# Design review: an antibody Fv against a Streptomyces DUF5133 domain-containing protein

Target sequence: MIVPDPKVARTLLTRYATLRIAQSEGERPETARELQDVTYTLCVLMGTSDVGEAVAAADALLAPAGAVTTAGPGLFLAV

Starting Fv: VH: QVQLVQSGAEVKKPGASVKVSCKASGYTFTEFNIHWVRQAPGQGLEWMGYIRTNSGDTYYHQNFKDRVTMTRDTSISTAYMELSRLRSDDTAVYYCARSVGFDAVALGMDPWGQGTTVTVSS VL: DIVMSQSPSSLSASVGDRVTITCKSSQSLYDSEFEDNFLAWYQQKPGKSPKLLIYWADKLYSGVPDRFSGSGSGTDFTLTISSLQPEDFATYYCQQYYSGYTFGQGTKLEIK

Computed backbone of the complex, before any changes:
Amino acid sequence: MIVPDPKVARTLLTRYATLRIAQSEGERPETARELQDVTYTLCVLMGTSDVGEAVAAADALLAPAGAVTTAGPGLFLAV
Amino acid sequence: QVQLVQSGAEVKKPGASVKVSCKASGYTFTEFNIHWVRQAPGQGLEWMGYIRTNSGDTYYHQNFKDRVTMTRDTSISTAYMELSRLRSDDTAVYYCARSVGFDAVALGMDPWGQGTTVTVSS
Amino acid sequence: DIVMSQSPSSLSASVGDRVTITCKSSQSLYDSEFEDNFLAWYQQKPGKSPKLLIYWADKLYSGVPDRFSGSGSGTDFTLTISSLQPEDFATYYCQQYYSGYTFGQGTKLEIK
Repeated sequence: MIVPDPKVARTLLTRYATLRIAQSEGERPETARELQDVTYTLCVLMGTSDVGEAVAAADALLAPAGAVTTAGPGLFLAV
Repeated sequence: QVQLVQSGAEVKKPGASVKVSCKASGYTFTEFNIHWVRQAPGQGLEWMGYIRTNSGDTYYHQNFKDRVTMTRDTSISTAYMELSRLRSDDTAVYYCARSVGFDAVALGMDPWGQGTTVTVSS
Repeated sequence: DIVMSQSPSSLSASVGDRVTITCKSSQSLYDSEFEDNFLAWYQQKPGKSPKLLIYWADKLYSGVPDRFSGSGSGTDFTLTISSLQPEDFATYYCQQYYSGYTFGQGTKLEIK
């Protein structure tokens, strides 16, 4: 069983997000290839064949336990 | 090309409400959240809140919680911000901005709309 | 709220100069699990909306020229422009997203 490293998952999600934004601003072959590579790696890391499920799983892994370290009641309702 | 286009300038009297629209194009609207940020004349940026475009869930800064309502219409890729009980110190440029990244890996905001000037005067 | 303080409030510089702008937070923005700081930098030209420059304190956003760089950790952060260009005269804001969203008051960079 592979336990995803939070730093690796964060790096892949970050690259995925920035590539999706770059793709939406104008499609380029190099961006499309890199997005395919990141999508594949993210799917392998999260153990699924669907990138939407991989993104959701990685986001859940990082957000509820690790990403919200100072969120109490207040500005965000403890996001 | 990714773009947020906001509704036009508004002039309001104290006590009124204003509703600003923000139409998204060039990307999948429900994938990224929309923030609202305002800027009073000659002042810095003040964050007001955001809406999750996929669910409609909202998160407001405490200073606006009782007066602001953020909504969206996914069928036309448009977000809205309504501010009620306006007062003169609500005079500002109001921006919508798309979040970059996801809840766990927020990266800031890009792009921003062109801004909507709201003037509140008696 | 986490308070963000920028320094200086304004400065004048010439094309070609190296410029540094600082930003200090009232709380640490460093997350030990992610090993990163939840800080962004924005540029705003007069009459225009802000543009994202830097995220996670030192990561250059897509399309931003590499003369911009970010550094710092914890509570102290710096934006550096290595060689000013005419289009860099603007107001710069730092912004934390560690707990809520708070902007610094801005630093106006003017032509000398």

The site on the DUF5133 protein was mostly helical. One target helix presented a largely nonpolar strip of Leu13, Tyr16, Ala17 and Ile21, with Lys7 and Arg10 toward one end and Arg20 and Glu25 toward the other. Target Val55, Asp59 and Leu62 lay alongside. In the starting Fv, CDR-H3 covered the middle, CDR-H1 faced target Arg20, and CDR-L1 faced target Lys7 and Arg10.

All structures and mutational effects described here were computed, and none was measured experimentally. Each round was compared with the parent sequence, meaning the best design up to that point. Residues are numbered sequentially along each chain, without an antibody numbering scheme.

## CDR-H2 and CDR-H3

Round 1 combined heavy Y50F in CDR-H2 with heavy R98S in CDR-H3, and predicted binding was reduced. Heavy Tyr50 had made no consistent target contact, while heavy Arg98 had only grazed target Ile21 and Ser24. The double mutant could not be placed reliably on the target. Either residue may have supported the shape of the loops, but their effects were not separated, and neither mutation was kept.

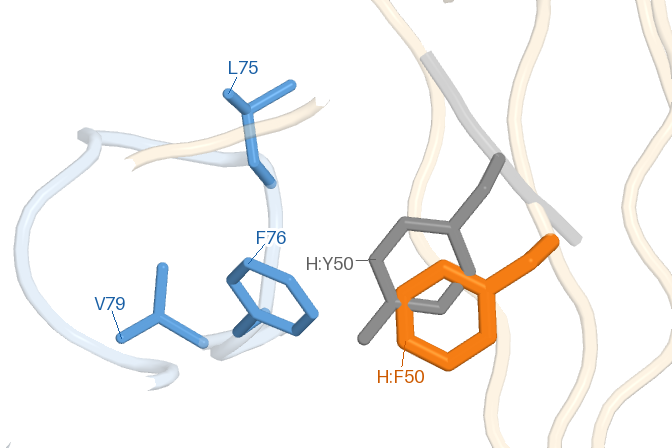
Heavy Y50F is shown near target Leu75, Phe76 and Val79, with the old side chain in gray, the new one in orange and target residues in blue. Here and below, any dashes link polar atoms that lie close in one sampled model; a bond that most other predictions lack is treated as absent in the text.

In round 2, heavy A106L in CDR-H3 was predicted to be beneficial, and it entered the parent sequence. Neither alanine nor leucine touched the target consistently, so direct contacts did not explain the gain. The Fv changed position, and the larger side chain may have acted by altering how the loop sat.

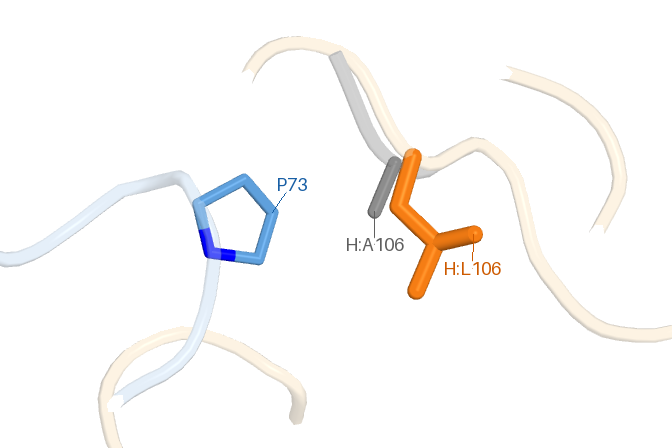
Heavy A106L is shown with target Pro73.

Round 3 paired heavy F102Y with heavy L107M, both in CDR-H3, and predicted binding improved. Heavy Tyr102 lay against target Leu13, Tyr16, Ala17 and Val55, as the phenylalanine had, but gave up the contact with target Asp59. Heavy Met107 brushed target Thr14, Ala17 and Thr18, where leucine had brushed only Thr18. The Fv shifted, and heavy Glu31 lost a hydrogen bond to target Tyr16. Tyrosine preserved the aromatic ring, and flexible methionine may have followed the helix surface better, but neither could be credited alone. Both were carried forward.

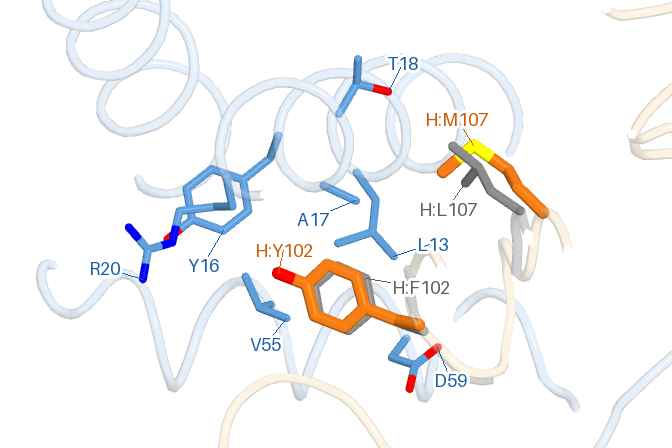
Heavy F102Y and L107M are shown among target Leu13, Tyr16, Ala17, Thr18, Val55 and Asp59.

Heavy Y59N in CDR-H2, tested in round 4, was predicted to be neutral and was not adopted. The tyrosine had rested on Pro73 in the target's C-terminal tail; in a shifted pose, asparagine made only glancing contact with target Leu77 and Ala78. The packing of ring against proline apparently contributed little.

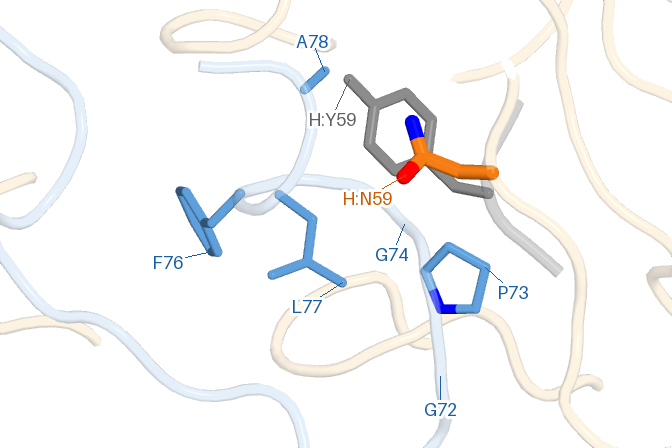
Heavy Y59N is shown beside target Pro73, Leu77 and Ala78.

Round 5 made heavy Y102H in CDR-H3, which was predicted to weaken binding greatly. Tyrosine had covered target Leu13, Tyr16, Ala17 and Val55, whereas the histidine variant gave no dependable model of the complex. A smaller, more polar ring probably suited this hydrophobic patch poorly. The parent sequence kept tyrosine.

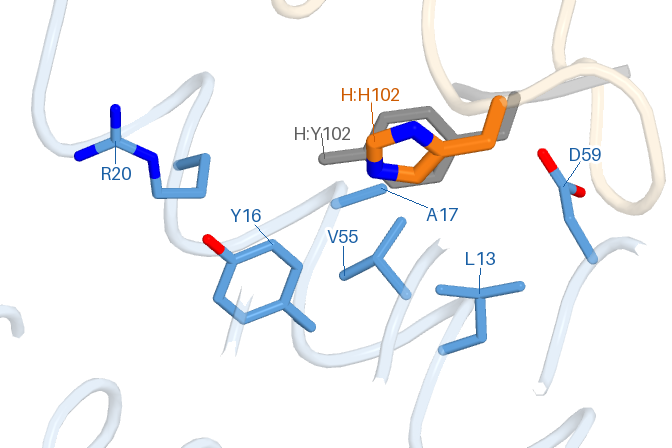
Heavy Y102H is shown with target Leu13, Tyr16, Ala17 and Val55.

## CDR-H1, CDR-L1 and the edges of the site

In round 6, heavy E31Q in CDR-H1 was computed to be strongly unfavorable and was discarded. Glutamate had both packed against target Arg20 and formed a salt bridge with it. Glutamine kept the packing but lost the ion pair, and the Fv moved. Since the two side chains are nearly the same size, the negative charge was probably what mattered.

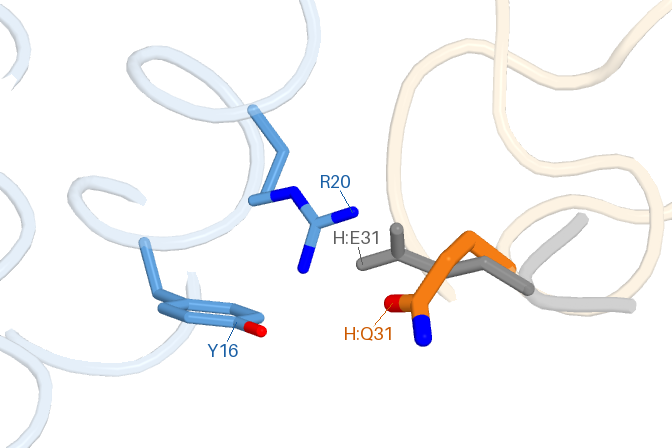
Heavy E31Q is shown with target Tyr16 and Arg20.

Light E35H in CDR-L1 followed in round 7, and predicted binding was sharply reduced. The glutamate had formed a salt bridge with target Lys7, and with histidine the Fv had no trustworthy placement. Removing an acid near this basic end of the helix may have contributed, although an effect on the loop itself was also possible. Glutamate stayed.

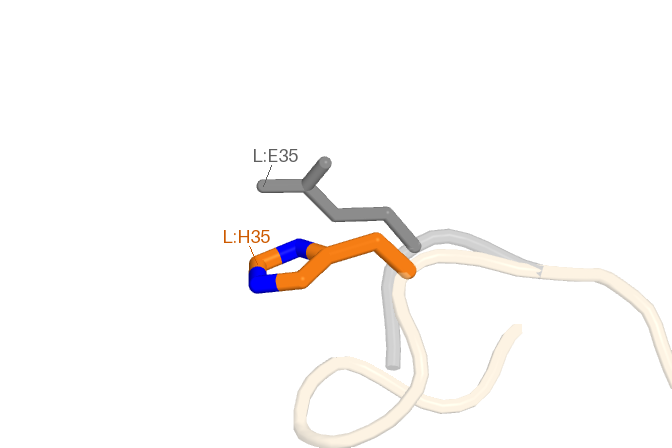
Light E35H is shown with the old binder laid onto the new pose and no target residue close enough to draw.

Round 8 returned to CDR-H2 with heavy Y59M, which left predicted binding essentially unchanged. The pose altered, and tyrosine's contact with target Pro73 gave way to a faint one between methionine and target Gly74. A flexible nonpolar chain seemed to serve about as well as a ring or an amide, and the parent sequence stood.

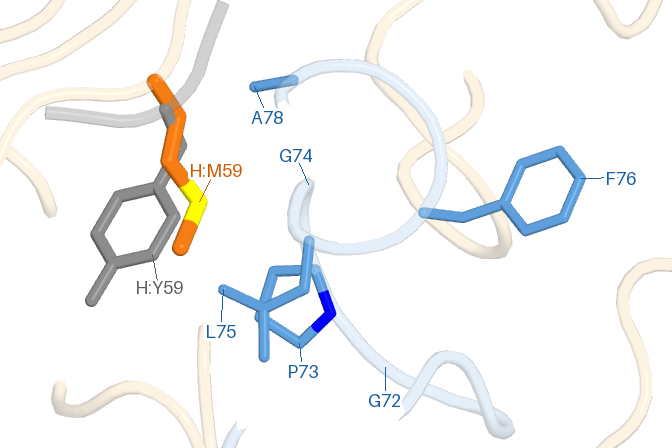
Heavy Y59M is shown near target Gly72, Pro73 and Gly74.

In round 9, light F34P in CDR-L1 was predicted to be deleterious. Phenylalanine had packed against target Arg10 and Leu62 and made a backbone hydrogen bond to Arg10. Proline retained only the Arg10 packing. The Fv moved and heavy Ala104 gained a backbone hydrogen bond to target Arg10, but this evidently did not compensate. Proline's short reach and restricted backbone could both have been responsible, and the mutation was dropped.

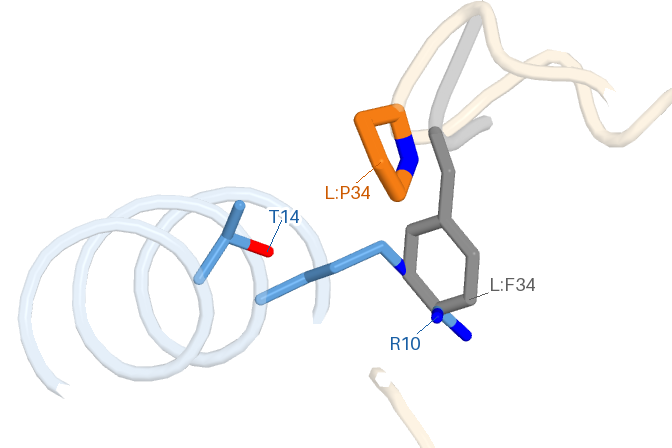
Light F34P is shown with target Arg10 and Thr14, with the old binder laid onto the new pose.

Heavy Y59V in CDR-H2 was predicted to be neutral in round 10 and was not retained. With the Fv repositioned, valine just reached target Thr69, in place of tyrosine's packing on target Pro73. Three chemically different replacements had now behaved alike, suggesting that the interface depended little on this side chain.

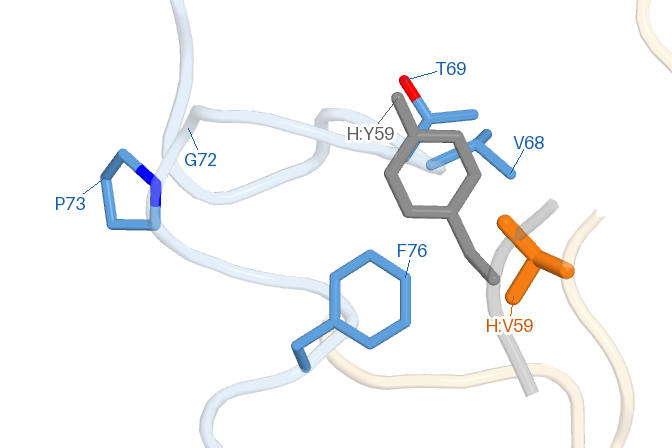
Heavy Y59V is shown near target Val68, Thr69 and Pro73.

Round 11 introduced light F38Y in CDR-L1, which was predicted to strengthen binding and joined the parent sequence. Phenylalanine had made no stable target contact, whereas tyrosine formed a hydrogen bond with target Arg10. The added hydroxyl plausibly gave the arginine another polar partner while preserving the ring's fit.

As the Fv resettled, light Phe34 gained packing on target Pro6 and Lys7, and light Glu35 lost its salt bridge to Lys7. That bridge thus appeared dispensable in this pose, a reason for caution in attributing round 7 to charge alone.

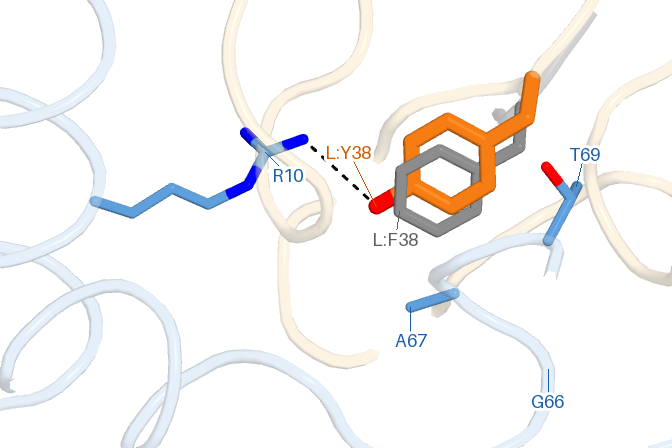
Light F38Y is shown with target Arg10, Gly66, Ala67 and Thr69.

Heavy E31K in CDR-H1, made in round 12, greatly reduced predicted binding and was rejected. The packing and salt bridge with target Arg20 disappeared, and lysine merely skimmed target Ala56. The rearrangement spread: heavy Phe32 left target Ile21, and heavy Val105 moved from target Leu13 to Arg10. Heavy Val2 gained a backbone hydrogen bond to target Ser24 and light Glu35 regained its bridge to target Lys7, without making up the loss. Together with round 6, this implied that target Arg20 needed an acidic partner here.

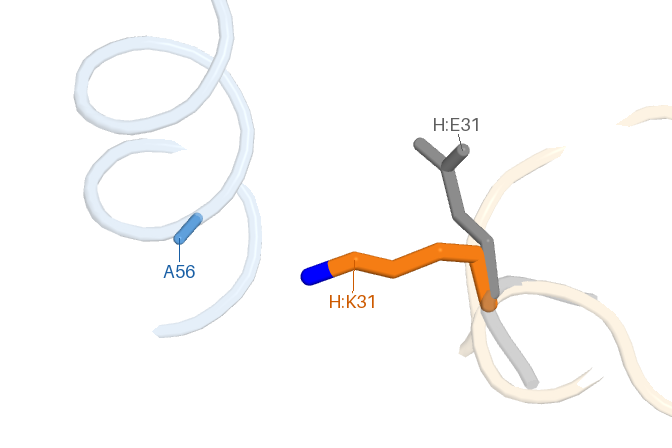
Heavy E31K is shown with target Ala56, with the old binder laid onto the new pose.

Round 13 combined heavy Y27S and heavy F32W in CDR-H1, and the pair was computed to be unfavorable. Serine lost tyrosine's marginal contact with target Ser24. Tryptophan spread over target Ala17, Arg20 and Ile21, where phenylalanine had covered only Ile21, and the pose changed. The bulkier ring may have displaced the Fv, or serine may have left the loop less well supported; the round could not distinguish these. Neither was kept.

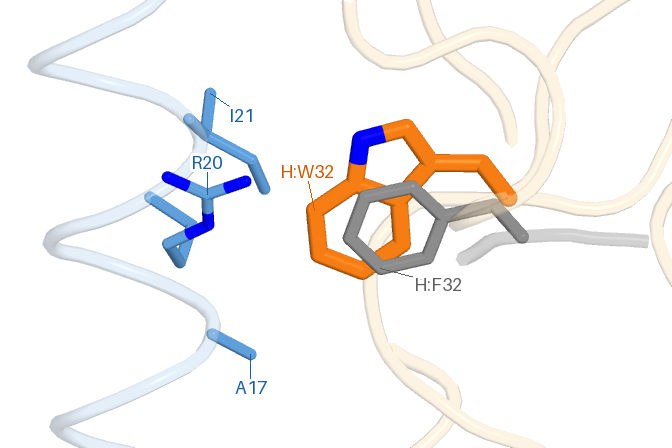
Heavy F32W is shown against target Ala17, Arg20 and Ile21.

## The light-chain loops and CDR-H3

In round 14, light Y101N in CDR-L3 left predicted binding about the same and was not taken up. Tyrosine had only brushed target Thr70, and after a shift in pose asparagine only brushed target Gly74. There was probably little interaction to lose at this edge.

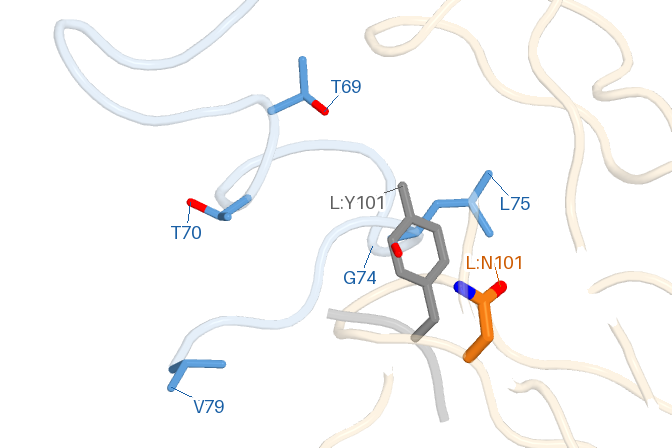
Light Y101N is shown near target Thr69, Thr70 and Gly74.

Round 15 tested heavy Y102M in CDR-H3, which was predicted to weaken binding. Methionine reached the same target residues as tyrosine (Leu13, Tyr16, Ala17 and Val55), and heavy Glu31 even recovered its hydrogen bond to target Tyr16. The contacts alone therefore did not account for the decline. A broad, rigid ring may have filled the patch better than a flexible chain, and tyrosine remained.

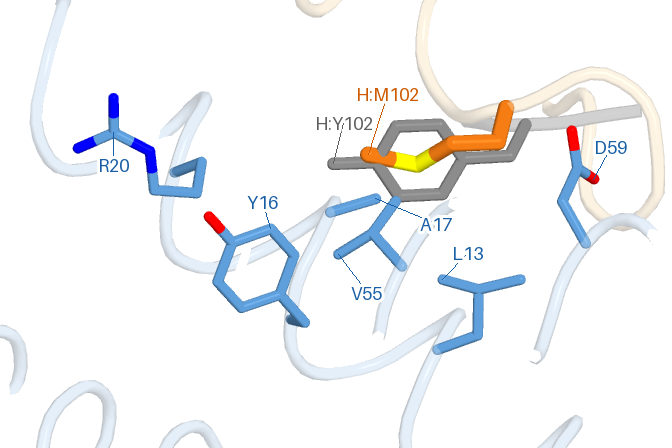
Heavy Y102M is shown with target Leu13, Tyr16, Ala17 and Val55.

Light Y101D in CDR-L3 was predicted to be neutral in round 16, so the parent sequence was unchanged. A slight contact with target Thr70 was exchanged for one with target Pro73. Tolerance of even a charged side chain suggested that this position was peripheral.

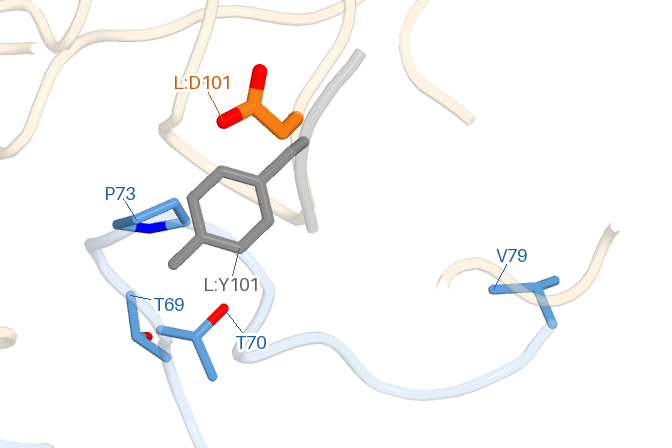
Light Y101D is shown near target Thr69, Thr70 and Pro73.

With light Y38V in CDR-L1, round 17 reduced predicted binding, and the mutation was set aside. The hydrogen bond to target Arg10 was lost, valine found no lasting contact, and the Fv shifted. Both valine and phenylalanine had now ranked below tyrosine, consistent with a benefit from a hydroxyl held far enough out to meet the arginine.

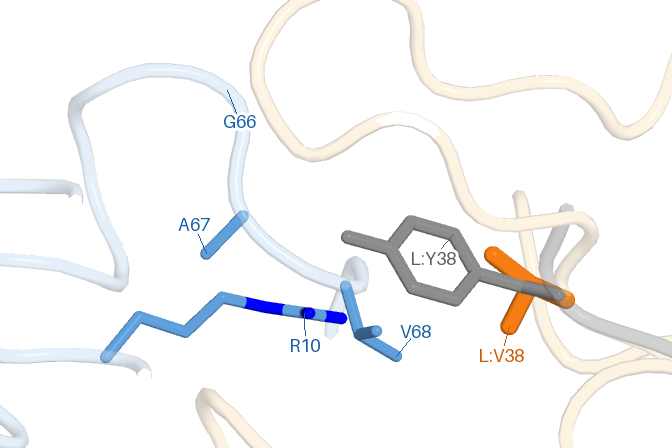
Light Y38V is shown with target Arg10, Gly66, Ala67 and Val68.

Round 18 paired heavy Y102V in CDR-H3 with light Y61R in CDR-L2, a combination predicted to be deleterious. In the altered pose, valine kept target Leu13 and picked up Asp59 but lost Tyr16, Ala17 and Val55. Light Arg61 formed a salt bridge with target Glu25, where tyrosine had only grazed Ile21 and Glu25. Lost aromatic packing may have outweighed the new ion pair, although neither mutation was tested alone. Neither was carried forward.

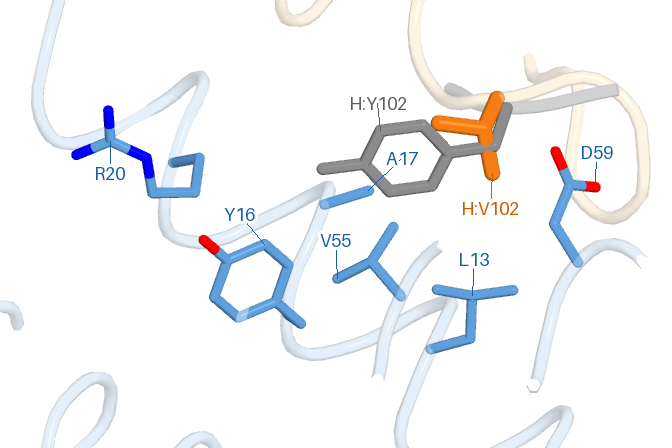
Heavy Y102V is shown with target Leu13, Tyr16, Ala17, Val55 and Asp59.

## The whole interface

The best design came from round 11 and carried heavy F102Y, A106L and L107M together with light F38Y. Its predicted binding was greatly improved over the starting Fv, and its interface was modelled with confidence.

Final Fv: VH: QVQLVQSGAEVKKPGASVKVSCKASGYTFTEFNIHWVRQAPGQGLEWMGYIRTNSGDTYYHQNFKDRVTMTRDTSISTAYMELSRLRSDDTAVYYCARSVGYDAVLMGMDPWGQGTTVTVSS VL: DIVMSQSPSSLSASVGDRVTITCKSSQSLYDSEFEDNYLAWYQQKPGKSPKLLIYWADKLYSGVPDRFSGSGSGTDFTLTISSLQPEDFATYYCQQYYSGYTFGQGTKLEIK

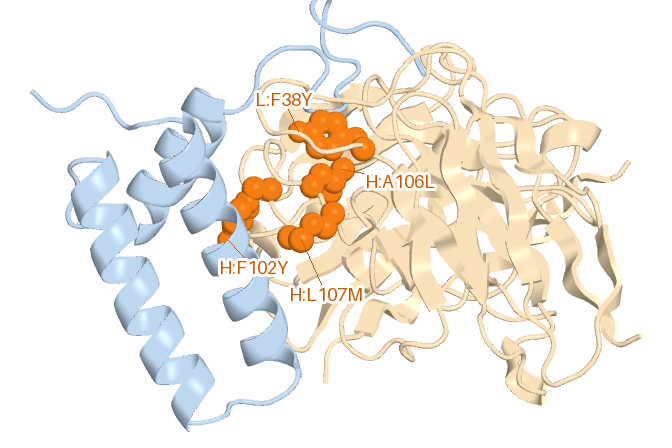
The whole final complex is shown with the target in pale blue, the binder in pale orange and the side chains that differ from the start as orange spheres.

At the center of the site, the predictions favored a six-membered aromatic ring at heavy 102, covering target Leu13, Tyr16, Ala17 and Val55. Nonpolar heavy Val100, Ala104 and Val105 extended that surface, though they were never varied. Leucine was preferred to alanine at heavy 106 despite lacking steady contact, and heavy Met107 was supported only in combination with Tyr102.

On the flanks, the predictions favored polar partners for both target arginines. Target Arg20 called for an acid at heavy 31 and also formed a hydrogen bond with heavy Thr28. Target Arg10 was best served by tyrosine at light 38 and phenylalanine at light 34, alongside a salt bridge from light Asp36 and packing from light Trp56.

The predictions argued against neutralizing or reversing the charge at heavy 31, histidine or methionine at heavy 102, proline at light 34, histidine at light 35, and removing the hydroxyl at light 38. Heavy Y50F with R98S, heavy Y27S with F32W, and heavy Y102V with light Y61R were disfavored as pairs. Heavy 59 and light 101, facing the target's tail, tolerated every substitution tried but offered no gain. Light Y61R on its own remained untested, as did relief of two like-charge pairings: heavy Asp103 near target Asp59, and heavy Asp110 near target Glu25.